A nanobody against a Brevundimonas DUF3297 protein

A proline on a loop of the target, a DUF3297 family protein from Brevundimonas, sits among aromatic side chains of the starting nanobody. No experiment stands behind what follows: both the structures and the effects of mutations are computed.

The target sequence, possibly one domain of the protein, is MSDTLPDRLSVDPSSPFHDGELLARGIGIRFKGEEKTNVEEYCISEGWVRLALGNRVDRKGKPLTVKLQGPVEAFIKAD

The starting nanobody is EVQLVESGGGVVQPGGSLRLSCVASRISVSIRYMAWYRQTPGNQRDWLATIDSGGNTYYADSVKGRFTVSRDNAKNTVYLQMNSLRPEDTALYYCRDLFGSYWGQGTLVTVSS

This is the structural model for those sequences.
């Protein structure tokens, strides 16, 4: 019943789009046809991914990110 | 390939403490969200704690105040300090880089008298 992936999902537990149960199932992200492994957040309907910028942080200590526009696919990876 | 190896599990009495370790290879724990999960038989894995690349930590309500996630970037290792353990904490414990698909074999924690 709950195997559909959401339109938007974030690894950041402070985000309203965080879902620990879904993240625990192993989720693959493909952006512009290429699998990405450093994704912090995605949104399919708006067509973007948010990527971490290494260990760089903003003035509040939160990881810096960049948002890239393009086609997004999300899928549950089989083990 | 990415490998995450959990260790430090064992048998402990209620109220006891354990520290779990997760040694990573082929990824750097310093630049990623890293998380701990646990699983009991017949259930999906439950999220417990996350540490982000800036060192901020986040906890599920069920473990907040009892568990502490930390990391040692020089050893490429993430830790889960578990205090005030209860029988319901009995589970197989896993670490992950988020959105990654790699699971280790986990480390078993048994809390029983």
């Amino acid at each position: 019943m709950s195997d559909t992936l959401p339109d938007r999902l974030s690894v950041d537990p402070s985000s309203p789009f965080h879902d620990g149960e879904l993240l625990a199932r192993g989720i693959g992200i493909r952006f512009k046809g290429e699998e990405k492994t450093n994704v912090e957040e995605y949104c399919i309907s708006e067509g973007w991914v948010r990527l971490a910028l290494g260990n760089r942080v903003d003035r509040k200590g939160k990881p810096l990110t960049v948002k890239l526009q393009g086609p997004v696919e999300a899928f549950i990876k089989a083990d | 390939e990415v490998q995450l190896v959990e260790s430090g599990g064992g048998v402990v009495q209620p109220g006891g403490s354990l520290r779990l370790s997760c040694v990573a290879s082929r990824i750097s724990v310093s630049i990623r969200y890293m998380a701990w999960y646990r699983q009991t038989p017949g259930n999906q894995r439950d999220w417990l704690a996350t540490i982000d690349s800036g060192g901020n930590t986040y906890y599920a309500d069920s473990v907040k105040g009892r568990f502490t996630v930390s990391r040692d970037n020089a050893k490429n290792t993430v830790y889960l300090q578990m205090n005030s353990l209860r029988p319901e904490d009995t589970a197989l414990y896993y670490c992950r880089d988020l959105f990654g698909s790699y699971w280790g074999q986990g480390t078993l924690v048994t809390v029983s008298s």

Residues are numbered sequentially along each chain, without an antibody numbering scheme. The proline is target Pro13, and binder Tyr33, Trp47, Thr50 and Tyr58 all rest against it. Binder Tyr37, Arg45 and Trp103 meet a target helix around Ala24, while Phe99 in CDR3 lies on a largely hydrophobic patch that includes target Leu9, Val11 and Leu23. Every mutation is in the binder, and each mutant is compared with the parent, the best design up to that point.

S53A, in CDR2, gives much higher predicted affinity. The serine only grazes target Pro63, whereas alanine settles against it, plausibly because a methyl group suits the nonpolar ring better than a hydroxyl. CDR3 adjusts too: Phe99 gains a backbone hydrogen bond with target Ile27 and contact with Glu41, and Ser101 reaches target Thr37, although binder Trp103 leaves target Ala24. This mutant becomes the parent.

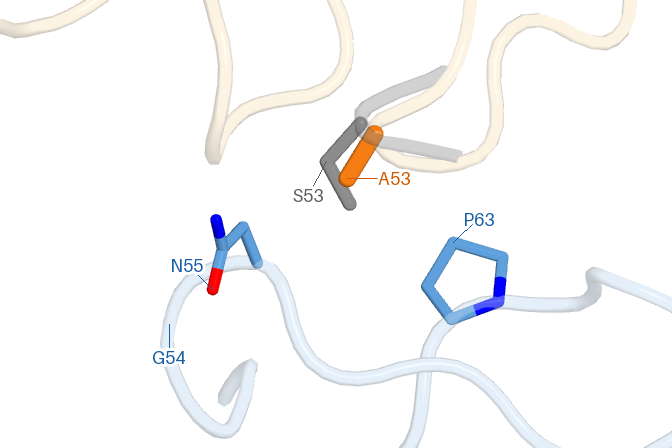
S53A near target Gly54, Asn55 and Pro63, with the old side chain in gray, the new one in orange and target residues in blue. The close-ups each come from a single predicted structure, whose polar contacts are dashed; a bond that most other predictions lack is treated as absent in the text.

D52Y, next door in CDR2, is predicted to be strongly deleterious. Asp52 lies against target Pro63, but the tyrosine mutant cannot be placed on the target with confidence. The ring may be too bulky here, though there are no reliable contacts to check. The parent stays.

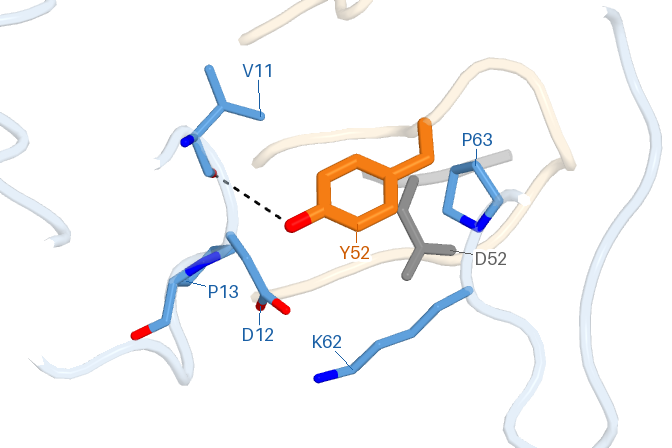
D52Y with target Val11, Asp12, Pro13, Lys62 and Pro63.

G54S and G100T together are expected to hurt badly. In the parent, binder Gly54 in CDR2 skims target Val57, Gly61 and Pro63, and Gly100 in CDR3 skims target Gly26 and Lys77. The mutant has no trustworthy binding mode. Either glycine may provide clearance or backbone freedom, but their effects cannot be separated, and both are retained.

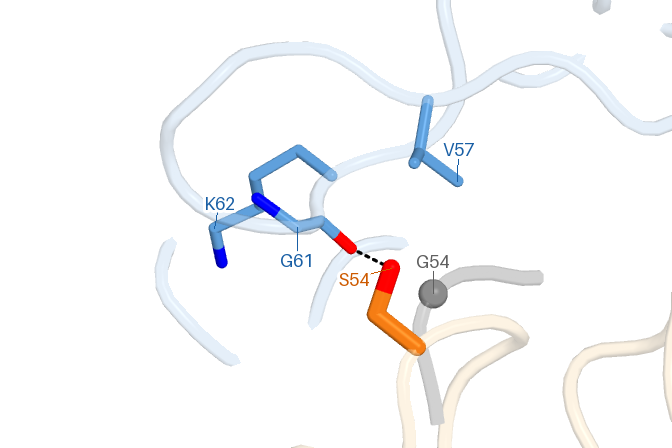
G54S with target Val57, Gly61 and Lys62.

With I31H and G100N, predicted affinity is much lower. Histidine in CDR1 keeps the isoleucine's contacts with target Gly54 and Asn55, while Asn100 meets target Thr37 instead of brushing Gly26 and Lys77. Binder Arg32 loses its hydrogen bond to the Thr37 backbone, and Leu98 and Phe99 lose target Asn38 and Glu41, respectively. CDR3 seems disturbed, though either mutation could be responsible. Neither is kept.

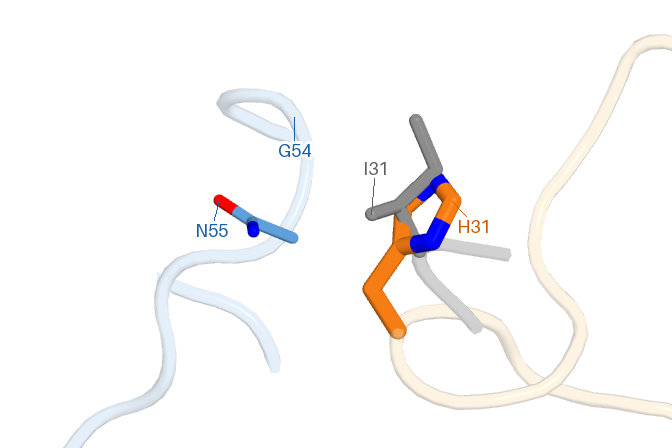
I31H with target Gly54 and Asn55.

R96F, at the base of CDR3, is predicted to be beneficial. Arginine donates a hydrogen bond to the backbone of target Ala24; phenylalanine instead covers Leu23 and Ala24, and this nonpolar face of the helix probably suits a ring better than a charge. Binder Tyr37 trades target Leu23 for Gly20, hydrogen bonding to its backbone, and binder Tyr33 switches its hydrogen bond from target Asp12 to Glu40. Binder Arg32 gives up its bond to target Thr37. The parent now carries S53A and R96F.

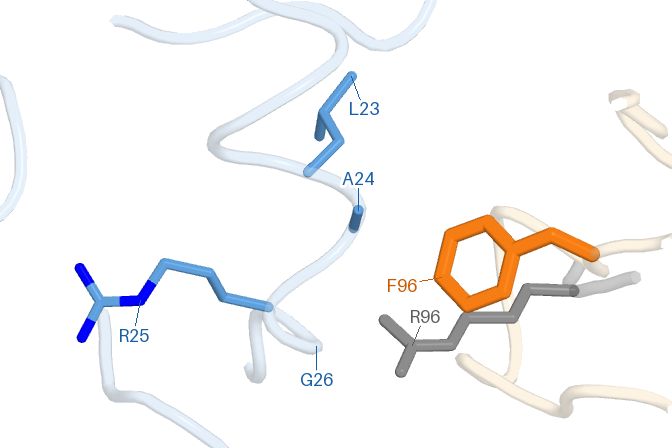
R96F with target Leu23, Ala24, Arg25 and Gly26.

D52Y, made on this new parent, again gives far lower predicted affinity. Tyrosine leans on target Lys62 rather than Pro63. Binder Gly54 gains a backbone hydrogen bond with target Gly61, but binder Asn56 and Tyr58 lose their bonds to Gly61 and Lys62, and binder Ile31 leaves target Gly54. The ring appears to upset the fit of CDR2 against this loop, and Asp52 stays.

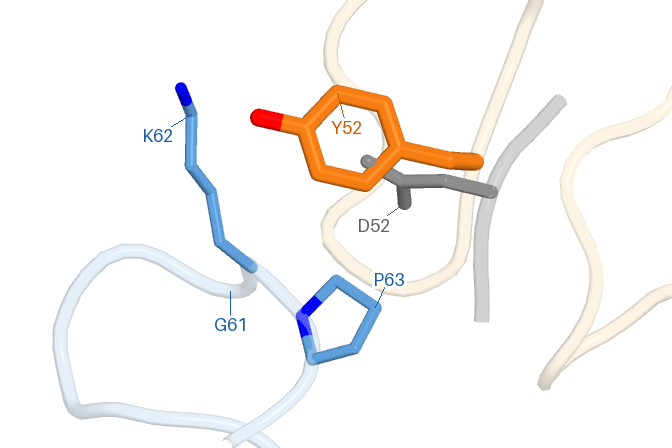
D52Y with target Gly61, Lys62 and Pro63.

G54T is expected to hurt. Threonine makes fuller contact than glycine, touching target Asn55, Val57 and Pro63 and hydrogen bonding to the Gly61 backbone. Binder Ala53 also reaches Asn55, but binder Tyr33 comes off target Pro13. The new contacts may not repay the loss of glycine's small size or flexibility, so the parent is unchanged.

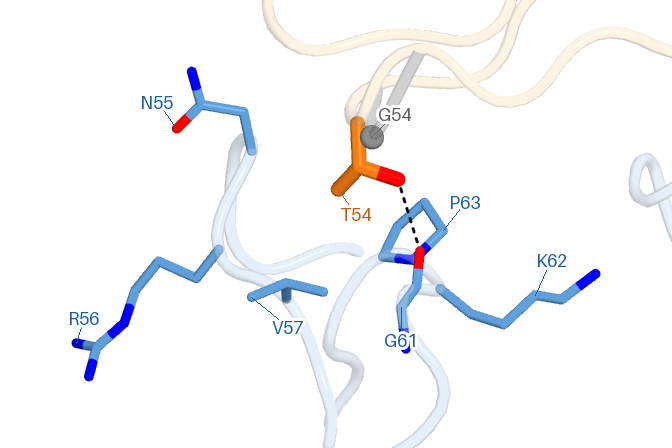
G54T with target Asn55, Arg56, Val57, Gly61, Lys62 and Pro63.

R32K, in CDR1, is predicted to be strongly deleterious, although it preserves the charge. Arginine now hardly reaches target Thr37, while lysine hydrogen bonds to its backbone. Binder Phe99 shifts from target Asn38 toward Leu9, Val11 and Leu23, Tyr33 loses its hydrogen bond to target Glu40, and Tyr58 leaves target Ser14. Arginine may matter mainly by positioning its neighbors, and it is retained.

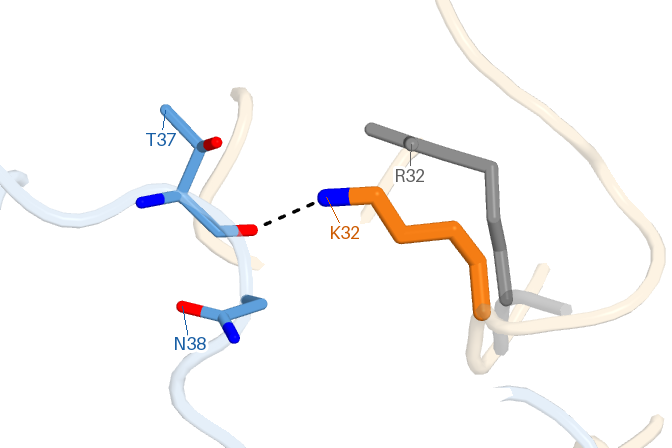
R32K with target Thr37 and Asn38.

For Y58M with G100S, predicted affinity is far lower. Methionine in CDR2 still covers target Pro13 and Ser14, but cannot make the tyrosine's hydrogen bond to Lys62. Ser100 keeps the backbone hydrogen bond that glycine now makes to target Lys77. Binder Tyr33 and Gln44 also lose target Pro13 and Glu21, respectively. The missing hydroxyl is a plausible cost, but the serine may contribute, and both mutations are dropped.

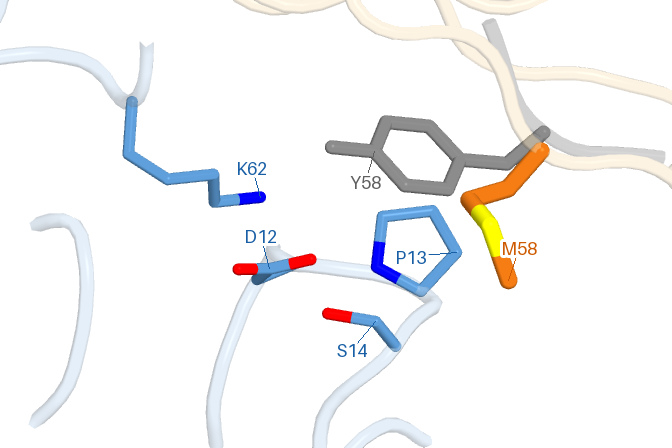
Y58M with target Asp12, Pro13, Ser14 and Lys62.

F99W is expected to hurt a great deal. In the current parent, this CDR3 phenylalanine fits against target Thr37, Asn38, Val39, Glu40 and Ala52. Tryptophan keeps Thr37, Asn38 and Ala52 but loses Val39 and Glu40, suggesting that the larger ring cannot seat itself as fully. Phe99 stays.

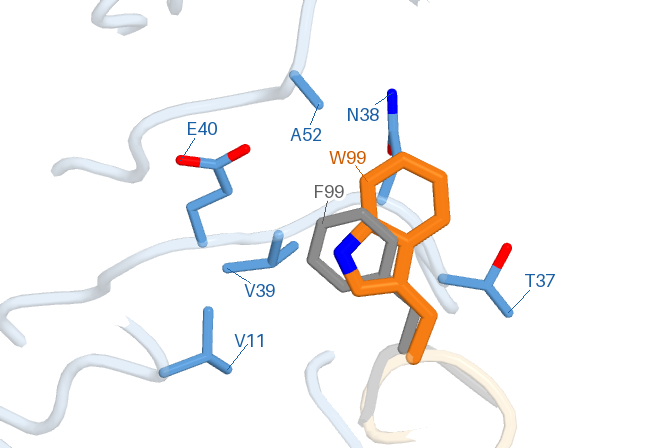
F99W with target Val11, Thr37, Asn38, Val39, Glu40 and Ala52.

D52G gives much lower predicted affinity. Glycine gives up the aspartate's contact with target Pro63 and finds no stable replacement. In the framework, Trp47 loses target His18 and Gly20 and Gln44 loses target Glu21, although Trp103 gains a hydrogen bond to the backbone of target Ala24. Excess bulk therefore cannot be the only problem at position 52, and the mutant is set aside.

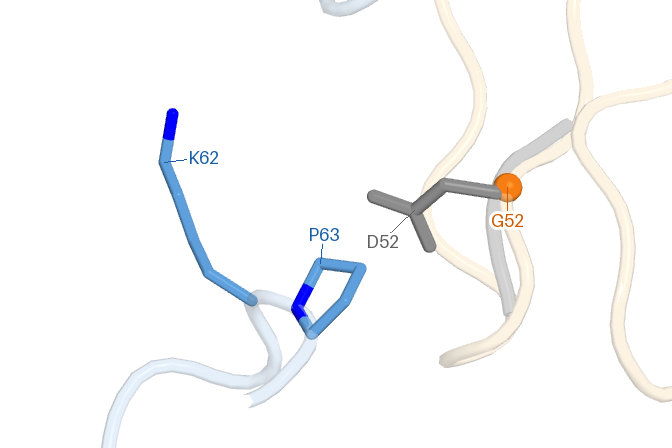
D52G with target Lys62 and Pro63.

G54N is predicted to be strongly deleterious. Asparagine only grazes target Val57 and Gly61 and no longer approaches Pro63, while binder Ile31 and Leu98 lose target Gly54 and Val11, respectively. As with threonine, the result suggests that this part of CDR2 works best without a side chain. Glycine remains.

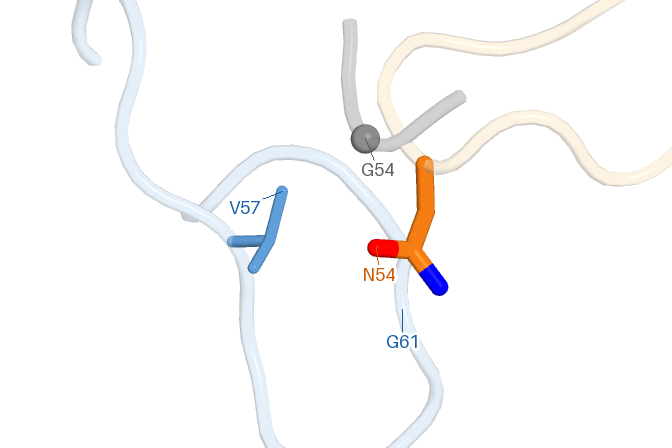
G54N with target Val57 and Gly61.

With F99G, predicted affinity is far lower. Of the ring's contacts with target Thr37 through Glu40 and Ala52, only a faint touch on Thr37 survives, and binder Tyr58 also leaves target Ser14. Together with the tryptophan mutant, this suggests a surface that needs filling and is well matched to phenylalanine. The parent stands.

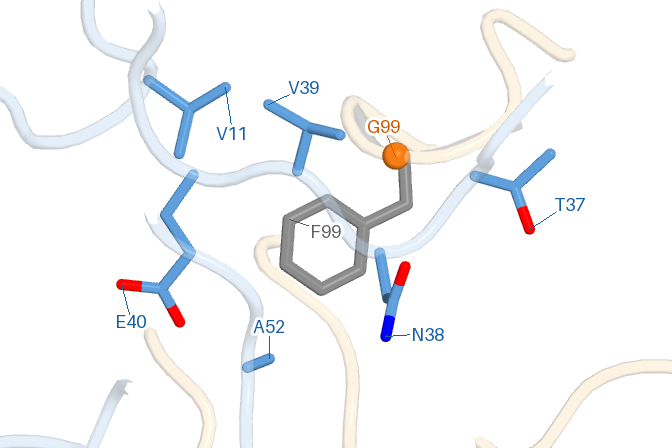
F99G with target Val11, Thr37, Asn38, Val39, Glu40 and Ala52.

S101A, in CDR3, is predicted to be neutral. Serine and alanine both rest against target Gly26, so the hydroxyl seems dispensable. Binder Tyr33 loses target Pro13 without an evident penalty, a caution against blaming other outcomes on that contact alone. The parent keeps its serine.

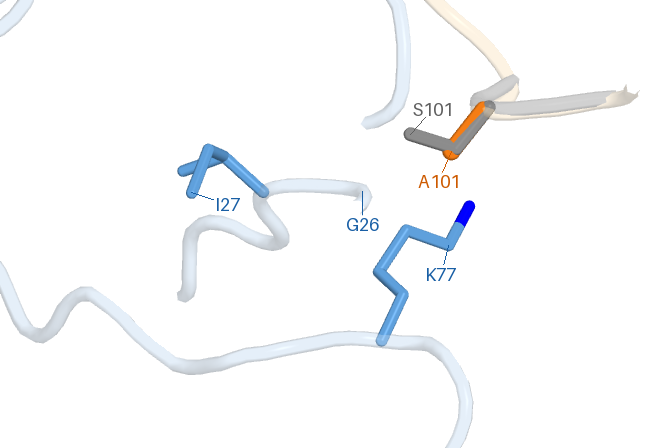
S101A with target Gly26, Ile27 and Lys77.

D52T is expected to hurt severely. Threonine contacts target Pro13 instead of Pro63. Binder Phe99 picks up target Val11 and Pro63, while binder Tyr33, Gln44 and Trp47 lose target Glu40, Glu21 and Pro13, respectively. A polar side chain of similar size apparently cannot stand in for aspartate, which is retained.

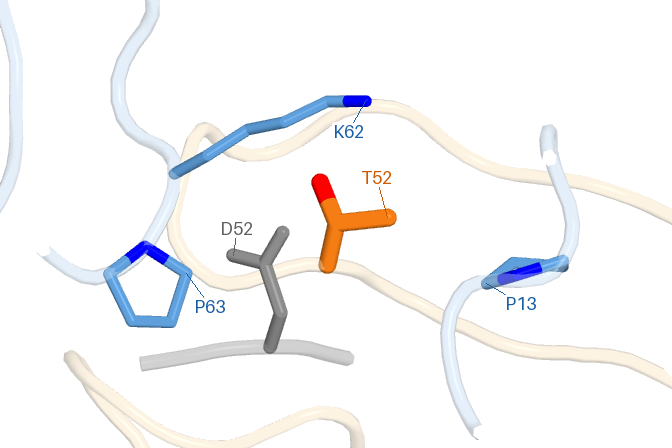
D52T with target Pro13, Lys62 and Pro63.

Y58T gives lower predicted affinity. Threonine still touches target Pro13 but loses Ser14 and the hydrogen bond to Lys62, and binder Tyr33 slips off Pro13. Binder Asp52 forms a salt bridge with Lys62, which does not make up the difference. Like methionine, threonine probably lacks the combination of a broad ring and a far-reaching hydroxyl. Tyr58 stays.

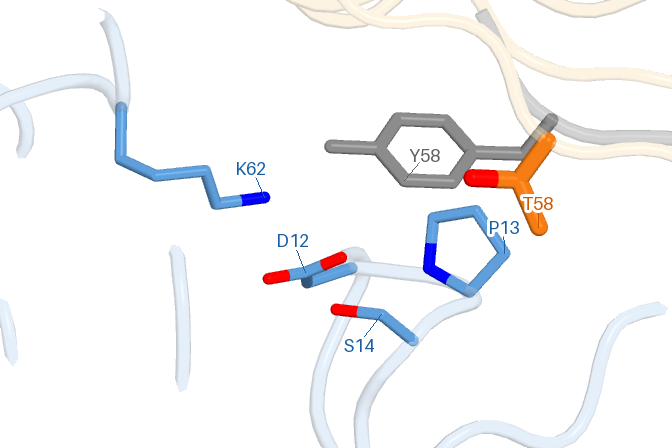
Y58T with target Asp12, Pro13, Ser14 and Lys62.

F96Y leaves predicted affinity about the same. Tyrosine covers target Leu23 and Ala24 as phenylalanine does and adds a hydrogen bond to the Leu23 backbone, while binder Ser101 loses target Gly26. The shared ring seems to be what counts, and the parent keeps Phe96.

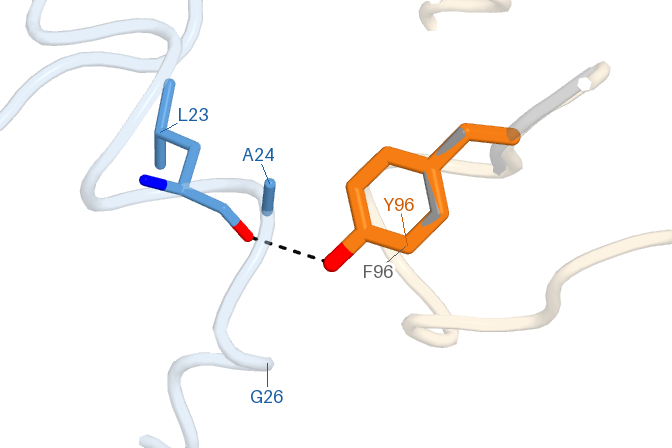
F96Y with target Leu23, Ala24 and Gly26.

I31D with S101A is expected to help. Asp31 touches target Gly54 and Asn55 just as isoleucine does, and Ala101 stays against target Gly26. Because S101A alone is predicted to be neutral on the same parent, the gain probably comes from I31D or from the pairing. The unchanged contacts do not explain it, though aspartate may be more comfortable beside a polar loop. Both mutations join the parent.

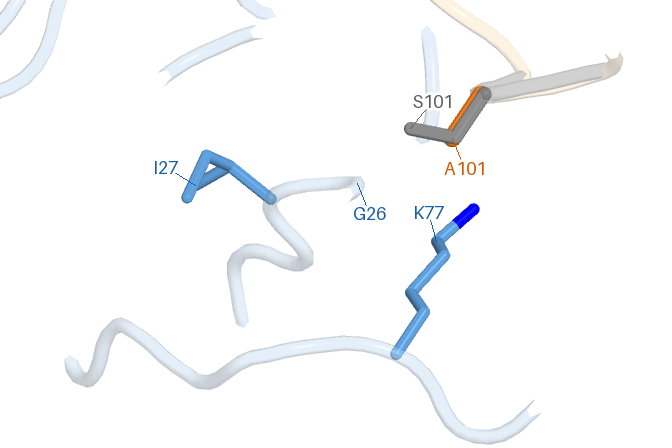
S101A with target Gly26, Ile27 and Lys77.

D52V is predicted to be strongly deleterious. Valine loses target Pro63 and holds no lasting contact of its own. Binder Gly54 gains a backbone hydrogen bond with target Gly61 as binder Asn56 loses its own, and Phe99 leaves target Thr37. Every replacement tried at position 52 removes the negative charge and none is seen to keep the Pro63 contact, so charge, shape or both may matter. Asp52 stays.

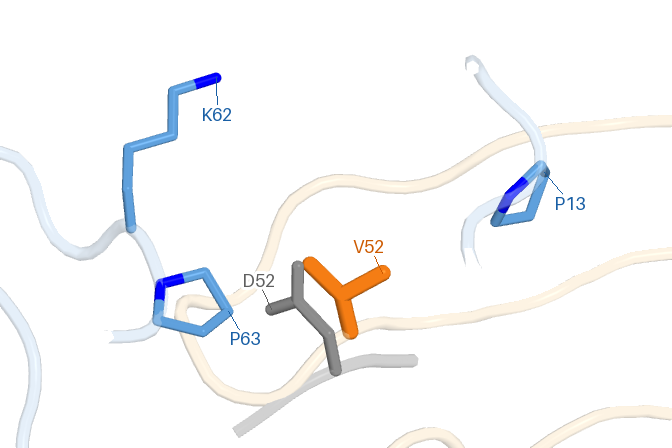
D52V with target Pro13, Lys62 and Pro63.

The best design overall carries I31D, S53A, R96F and S101A. Its interface is modelled with confidence, and its predicted affinity is much higher than that of the starting nanobody.

Its sequence is EVQLVESGGGVVQPGGSLRLSCVASRISVSDRYMAWYRQTPGNQRDWLATIDAGGNTYYADSVKGRFTVSRDNAKNTVYLQMNSLRPEDTALYYCFDLFGAYWGQGTLVTVSS

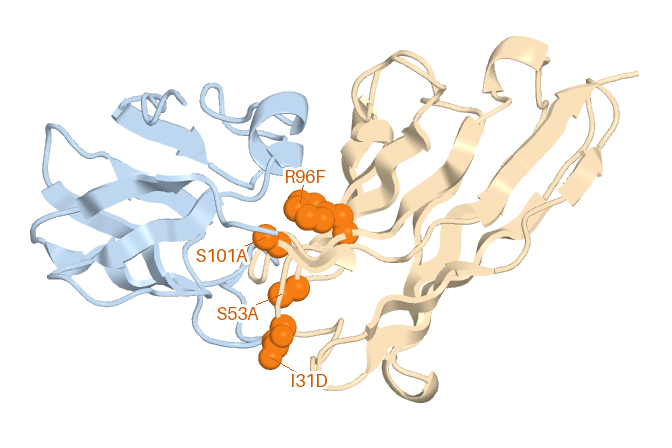
The whole final complex, with the target in pale blue, the binder in pale orange and side chains that differ from the start as orange spheres.

For this target, the predictions favor aromatic side chains at several points. Binder Tyr33, Trp47 and Tyr58 surround target Pro13, and the tyrosines also hydrogen bond to target Glu40 and Lys62; of these, only position 58 is varied, and tyrosine does best. Position 96 favors phenylalanine or tyrosine over arginine against target Leu23 and Ala24, on a helix also held by framework Tyr37, Gln44 and Trp103. Position 99 favors phenylalanine, against target Thr37 through Glu40 and Ala52.

Near target Pro63, the predictions favor a compact CDR2 with aspartate at 52, alanine at 53 and glycine at 54. In CDR1 they favor arginine over lysine at 32, and aspartate at 31, at least alongside Ala101. Glycine is the cautious choice at 100, although its replacements appear only in double mutants. They argue against replacing Asp52, swapping Phe99 for a much larger or smaller residue, or adding a side chain at 54, even one that makes new contacts.